Side-chain changes in a nanobody against a general stress protein

A tryptophan on one strand of the target, a general stress protein from Pseudomonadota, marks the site studied here. Nearby lie a largely hydrophobic helix and a loop rich in charged residues. The binder is a nanobody, and both chains are numbered sequentially, without an antibody numbering scheme. All structures and binding outcomes are computed predictions, and none has been measured.

Target: MATPTEMTAAFWKSIKSDRTVMLGLGTDREVHPRPMTALIEGDADGPVWFFTAVGTDLAESIRAPREAFFTLASKDHELFATVHGRITHDLDREMIDRLWNPFVAAWYEDGKDDPKLALLRFDVDTAQLWLNGSSLVAGVKAVLGVDPKRDYRDKVAKVRLDNRGSDARH

Starting nanobody: QVQLQESGGGLVQAGGSLRLSCAASGSTSGIVSMGWYRQAPGKQRELVAVIILEEIEYADSVKGRFTISRDNAKNTVYLQMDSLRPEDTAVYYCNAVVLGYGLEQYWGQGTQVTVSS

In the starting model, the binder's Leu99 and Leu103 meet that tryptophan, Trp130, while its Gly100 and Tyr101 make backbone hydrogen bonds to the target strand carrying Thr82 and His84. The binder's Ile52, Leu53 and Val97 cover the target helix at Leu136, Val137, Val140 and Leu144, and its Glu55 and Glu57 form salt bridges with target Lys141. Each step alters the working design, the best so far, and is compared with it.

The outcome of tyrosine in place of Ser27 in CDR1, with phenylalanine in place of Val50 in CDR2, is a predicted gain in binding. The serine only grazes the target's His32 and Pro33, whereas the tyrosine rests against Met22 and Pro33. Phe50 closes on target Leu144, which valine hardly reaches. The binder's Tyr37 and Ile52 also settle against that leucine, as its Gln105 withdraws. Both rings plausibly fill hydrophobic gaps, and both are carried forward.

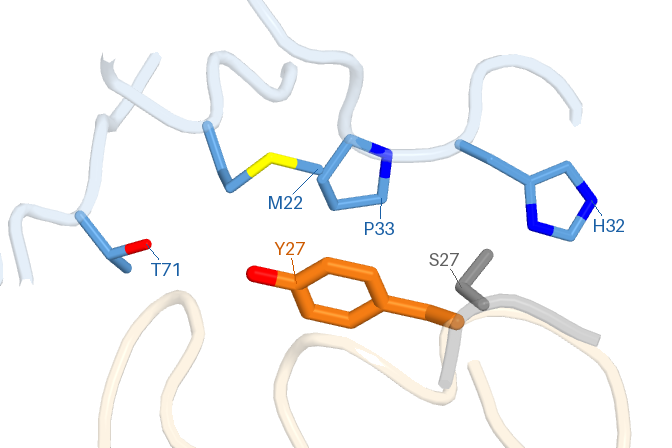
Tyrosine in place of Ser27 near target Met22, His32 and Pro33, with the old side chain gray, the new one orange and target residues blue. Only one of the repeated predictions is pictured each time, with dashes for its possible hydrogen bonds; the discussion ignores those that don't recur across predictions.

If phenylalanine is put in place of Leu99 in CDR3, the binder is predicted to bind worse. The ring keeps target Trp130 but trades Thr71 and Thr82 for Leu72, Phe80, Ala81 and Leu136. Although new contacts form in CDR1, the binder's Tyr27, Leu53 and Glu55 each lose a partner, suggesting that the extra bulk shifts the fit. Leucine stays.

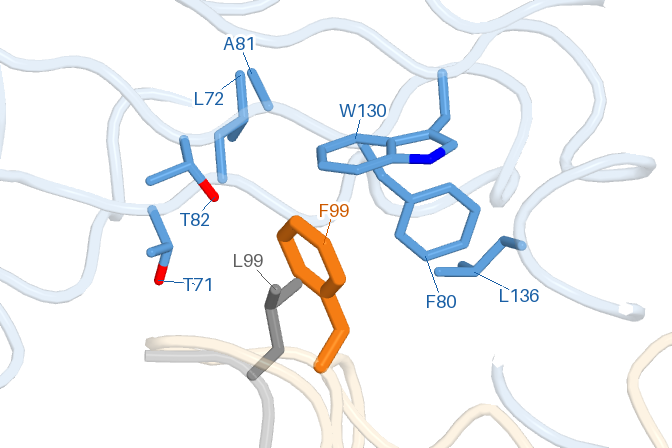
Phenylalanine in place of Leu99 among target Thr71, Phe80, Thr82 and Trp130.

According to the prediction, a variant with proline in place of Tyr27, isoleucine in place of Val32 and histidine in place of Leu99 binds far worse than the working design. No reliable complex emerges. The original residues touch the target's Met22 and Pro33, Leu136, and Trp130, respectively. Losing the tyrosine ring or making position 99 polar could each be costly, but the effects cannot be separated.

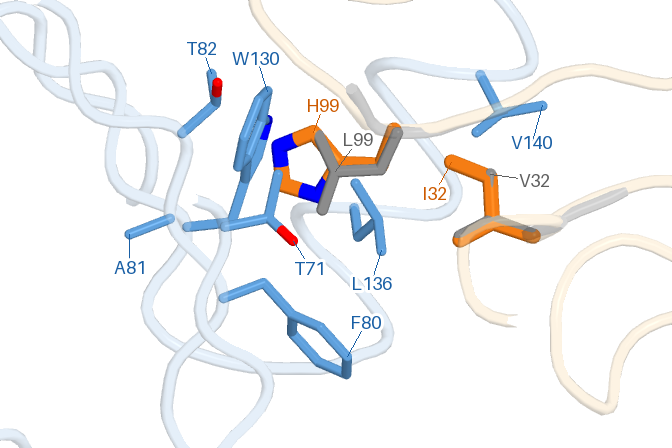
Histidine in place of Leu99 and isoleucine in place of Val32, laid onto the earlier pose near target Thr82, Trp130 and Leu136.

With asparagine in place of Phe50 and proline in place of Leu53, binding is expected to decrease sharply. The model cannot place this variant with confidence. Both original CDR2 side chains cover the target helix, Phe50 at Leu144 and Leu53 at Gly133, Leu136 and Val137. A polar amide and a backbone-constraining proline are probably poor substitutes on such a greasy surface.

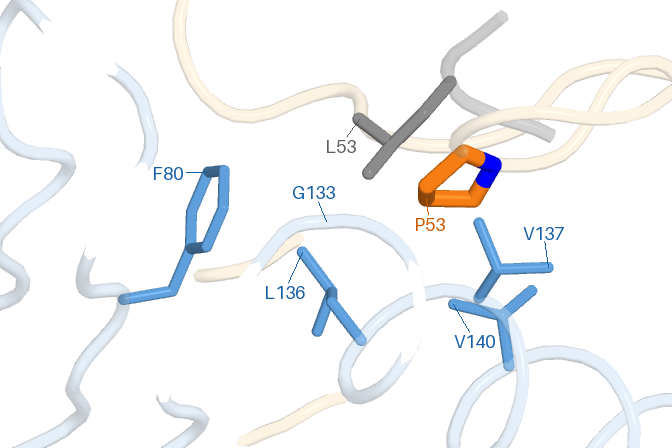
Proline in place of Leu53, laid onto the earlier pose beside target Gly133, Leu136 and Val137.

Threonine in place of Glu54 in CDR2 is a predicted loss for binding. Neither residue keeps in touch with the target, so the contacts do not explain the result. Glutamate is retained.

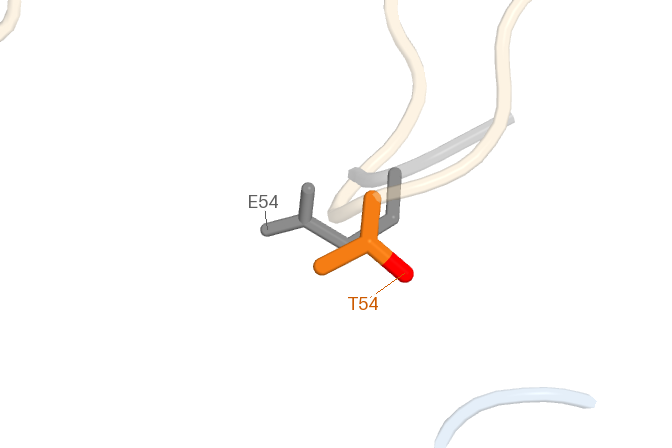
Threonine in place of Glu54, with no target residue close enough to draw.

With alanine in place of Ser29, leucine in place of Glu57 and tryptophan in place of Glu104, predicted binding rises. Position 29 still only brushes target Met22. Leu57 exchanges the salt bridge with target Lys141 for a hydrophobic contact with Val146. In CDR3, where the glutamate has no steady partner, Trp104 lies against the target's Asp28 and Arg29, and the binder's Gln105 and Tyr106 gain hydrogen bonds to that arginine. A broad indole suits an arginine side chain, though no change can be credited alone. All three join the working design.

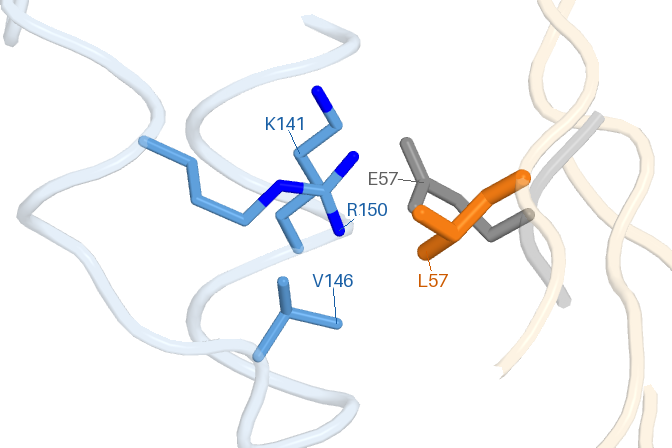
Leucine in place of Glu57 near target Lys141, Val146 and Arg150.

The outcome of glycine in place of Ala29 and asparagine in place of Ser33, both in CDR1, is a large predicted loss of binding. The resulting arrangement is uncertain. The alanine only skims target Met22, and the serine Val140 and Leu144, so lost contacts explain little. Glycine may loosen the loop, or asparagine may crowd the helix.

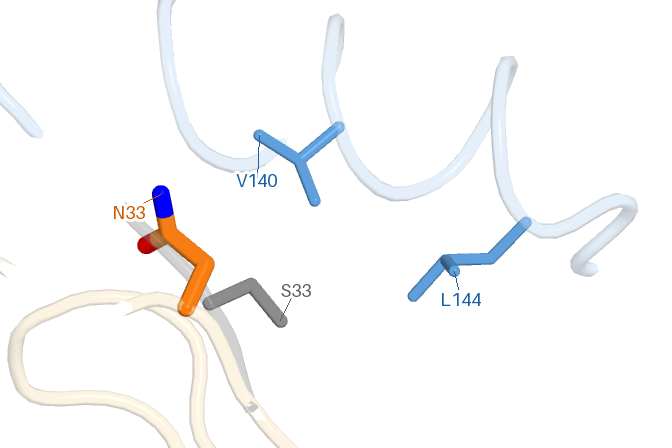
Asparagine in place of Ser33, laid onto the earlier pose near target Val140 and Leu144.

If leucine is put in place of both Phe50 and Tyr101, and glycine in place of Tyr106, the binder is expected to bind much worse. No dependable structure is obtained. In the working design, these rings serve separate parts of the target: Phe50 covers Leu144, Tyr101 lies against Thr27, Phe69 and His84, and Tyr106 hydrogen-bonds to the Arg29 backbone. Removing them together probably strips too much interface.

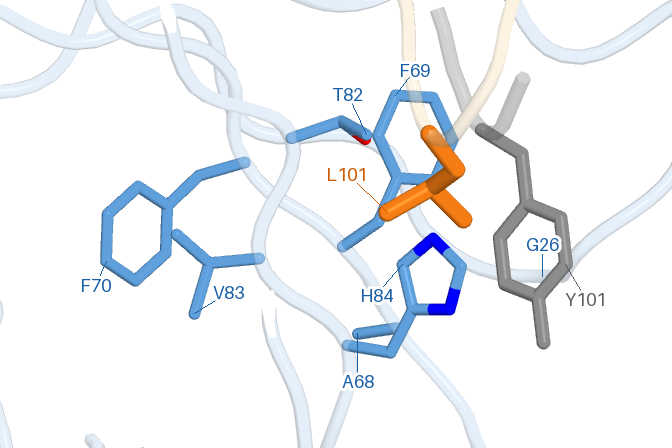
Leucine in place of Tyr101, laid onto the earlier pose near target Phe69, Thr82 and His84.

According to the prediction, leucine in place of Phe50, serine in place of Asn95 and aspartate in place of Gly100 give far weaker binding. The binder finds no settled position. The changes shrink the cover over target Leu144, which Asn95 also grazes, and add a charged side chain where the CDR3 backbone bonds to target Thr82. Crowding there is one possible cause.

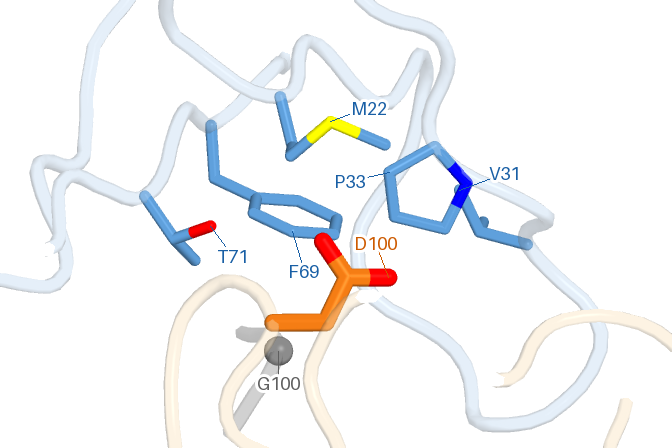
Aspartate in place of Gly100, laid onto the earlier pose near target Met22, Phe69 and Thr71.

Once serine is put in place of Tyr27 and glutamate in place of Trp104, binding is expected to drop steeply. Both restore starting residues. The serine hydrogen-bonds to target His32 but gives up the ring's contact surface with Met22, His32 and Pro33. The glutamate still touches target Arg29 but loses Asp28, whose charge it shares.

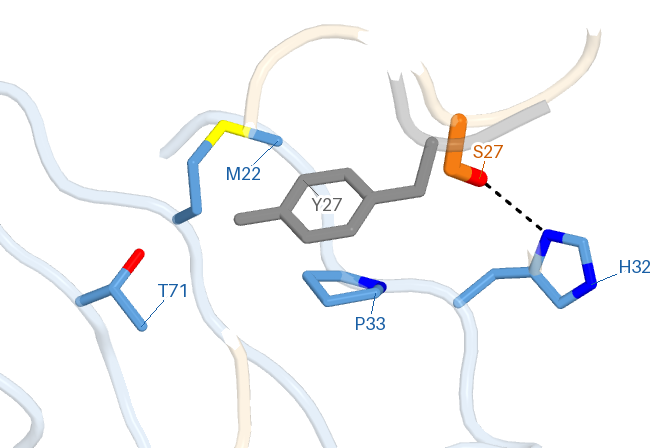
Serine in place of Tyr27 near target Met22, His32 and Pro33.

Glutamate in place of Asn95, at the base of CDR3, is a large predicted loss for binding. The model offers no trustworthy complex. Asparagine only just reaches target Leu144, so the cost may come from placing a longer, charged side chain beside that leucine, or from disturbing the loop's base.

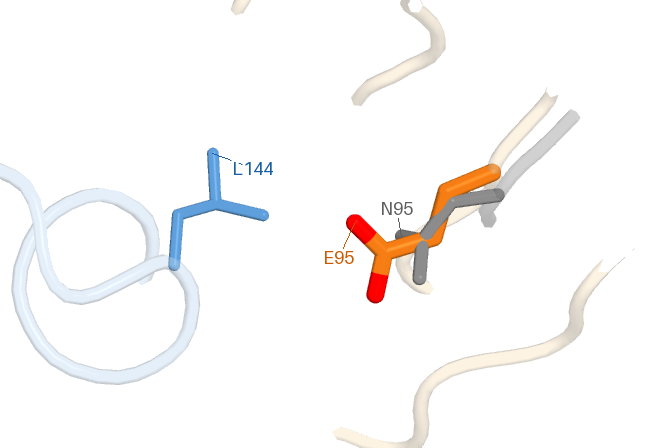
Glutamate in place of Asn95 beside target Leu144.

With serine in place of Tyr27 as the only change, predicted binding falls a long way. Again a hydrogen bond to target His32 replaces the ring's contacts. The binder's Leu99 and Tyr101 also lose their hold on target Thr82, and its Trp104 leaves Asp28. This step isolates position 27 and suggests that the tyrosine helps seat CDR3 as well as covering its own patch.

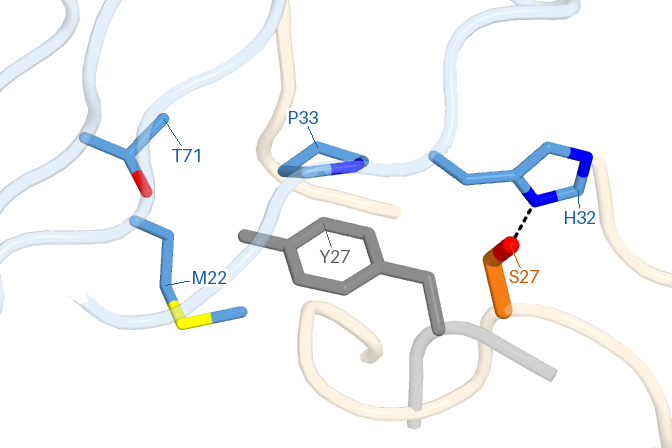
Serine alone in place of Tyr27, with target Met22, His32, Pro33 and Thr71.

The outcome of valine in place of Leu53 and tryptophan in place of Leu99 is a large loss of predicted binding. No convincing placement results. Valine may fall short of the target's Gly133, Leu136 and Val137, while tryptophan may overfill the space by Thr71, Thr82 and Trp130. The latter would agree with the phenylalanine result at position 99.

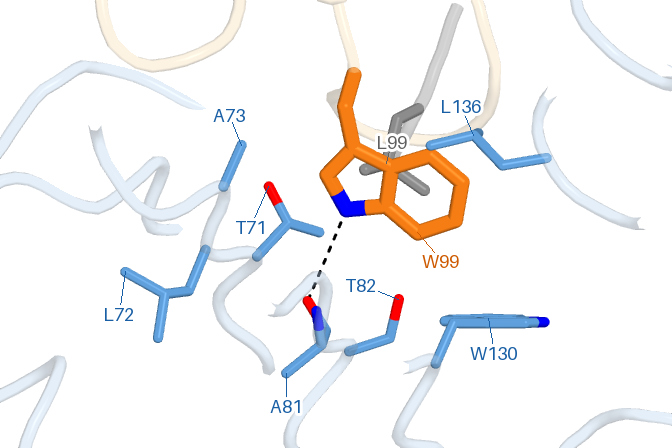
Tryptophan in place of Leu99 among target Thr71, Thr82, Trp130 and Leu136.

If leucine is put in place of Tyr27, isoleucine in place of Asn95 and tryptophan in place of Gln105, the binder is predicted to bind far worse. Leu27 keeps the target's His32 and Pro33 but misses Met22, and Ile95 remains marginal at Leu144. Trp105 reaches target Leu144 but forfeits glutamine's hydrogen bond to the Val143 backbone. The binder's Tyr37 and Glu55 also lose contact surface on the helix. The added hydrophobic bulk apparently fails to offset these losses.

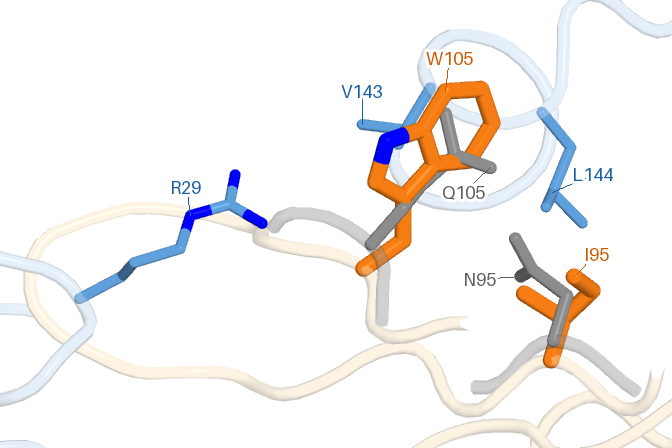
Tryptophan in place of Gln105 and isoleucine in place of Asn95 near target Arg29, Val143 and Leu144.

According to the prediction, the variant with proline in place of Gly100 binds far worse than the working design. Its position on the target is unresolved. The glycine backbone hydrogen-bonds to target Thr82, and proline, with its restricted angles and no amide hydrogen, probably cannot reproduce that pairing. A need for a small, flexible residue would also fit the aspartate variant.

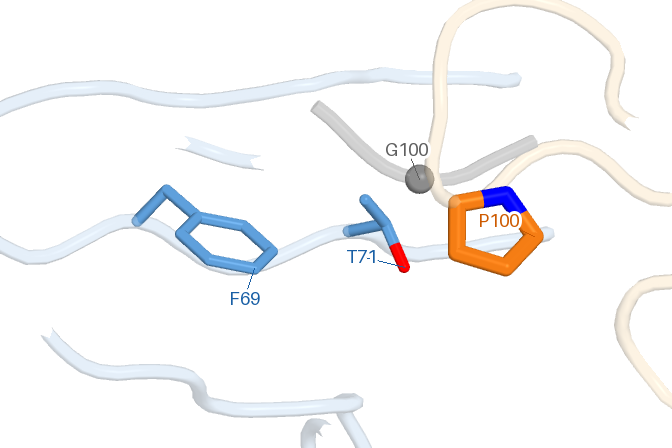
Proline in place of Gly100 near target Phe69 and Thr71.

Once serine is put in place of Gly102 in CDR3, binding is expected to increase. Neither residue makes a lasting target contact, but the binder's Trp104 gains target Phe69 while its Leu103 releases Leu136. The benefit may be indirect, through a reshaped or stiffer loop. Ser102 enters the working design.

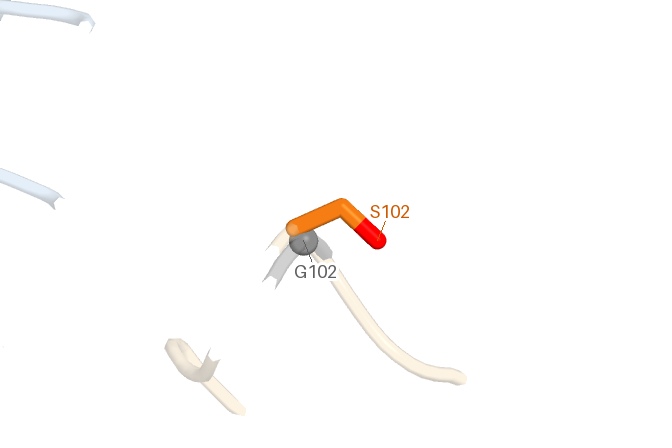
Serine in place of Gly102, with no target residue close enough to draw.

Threonine in place of Tyr27, serine in place of Leu57 and phenylalanine in place of Tyr101 together are a predicted loss for binding. The new threonine touches the target's His32 and Pro33 and hydrogen-bonds to the histidine, but misses Met22. Position 57 has no steady partner before or after, although the binder's Leu47 picks up target Val146. Phe101 preserves the tyrosine's contacts, making position 27 the likeliest, though unproven, source of the loss.

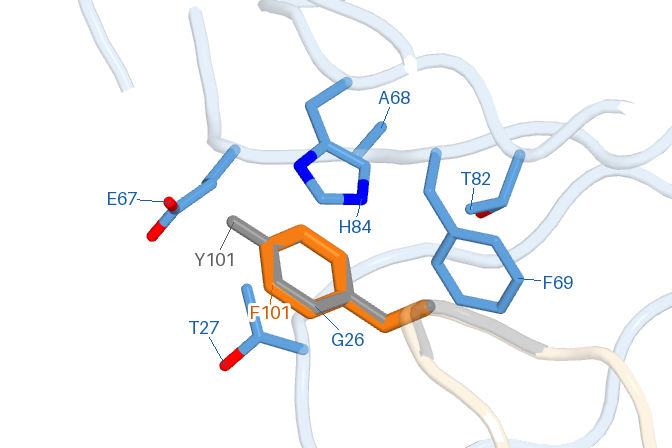
Phenylalanine in place of Tyr101 near target Thr27, Phe69, Thr82 and His84.

With serine in place of Tyr27 and arginine in place of Tyr101, predicted binding falls sharply. No well-defined complex forms. Arginine removes the ring lying against the target's Phe69 and His84, but serine at position 27 is already very costly alone, so arginine's share is unknown.

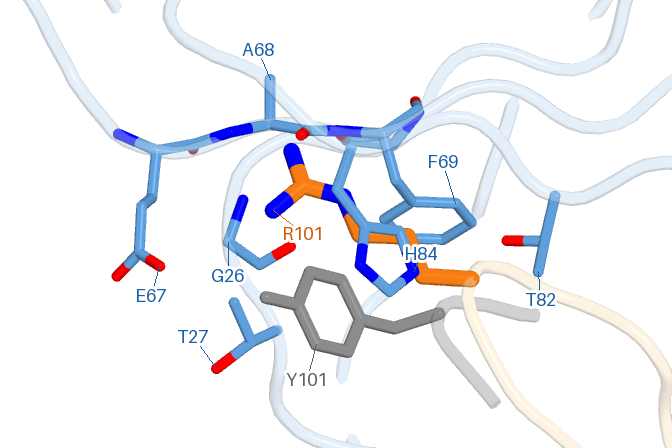
Arginine in place of Tyr101, laid onto the earlier pose near target Glu67, Phe69 and His84.

The best design overall is the working design completed by Ser102, which also carries Tyr27, Ala29, Phe50, Leu57 and Trp104. It is predicted to bind far better than the starting nanobody, with a confidently modelled interface.

Final nanobody: QVQLQESGGGLVQAGGSLRLSCAASGYTAGIVSMGWYRQAPGKQRELVAFIILEEILYADSVKGRFTISRDNAKNTVYLQMDSLRPEDTAVYYCNAVVLGYSLWQYWGQGTQVTVSS

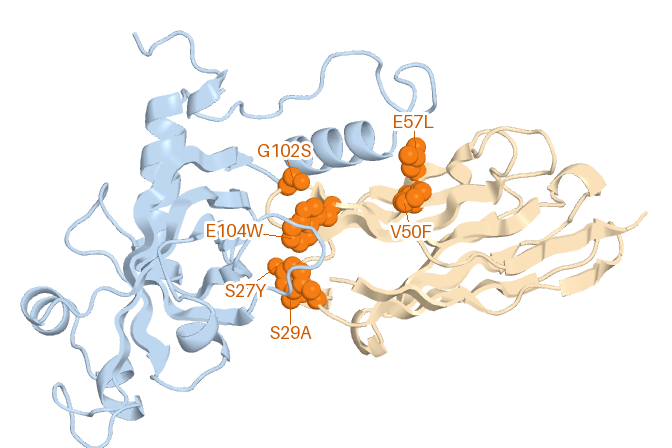
The whole final complex, with the target pale blue, the binder pale orange and side chains that differ from the start as orange spheres.

The predictions favor a binder that spans the target's helix, strands and charged loop. Along the helix, they favor hydrophobic cover from the binder's Phe50, Ile52, Leu53, Val97 and Leu103, edged by a salt bridge from Glu55 to target Lys141 and hydrogen bonds from Tyr37 and Gln105 to the target backbone. Along the strands, they favor leucine at binder position 99 beside target Trp130, glycine at 100 for backbone pairing, and probably an aromatic ring at 101. Toward the loop, they favor tyrosine at 27, reaching the target's Met22, His32 and Pro33, and tryptophan at 104 against Arg29, although the tryptophan is never tested alone. The binder's Ser102 and Glu54 are preferred to the alternatives tried despite lacking steady contacts.

The predictions argue against smaller side chains at binder position 27, rings at 99, proline at 100 and glutamate at 95. Less certainly, because the evidence comes from combined changes, they also disfavor thinning the hydrophobic cover at positions 50 and 53. The binder's Asp60 remains close to the like-charged Asp151 of the target, a possible repulsion that no step tests.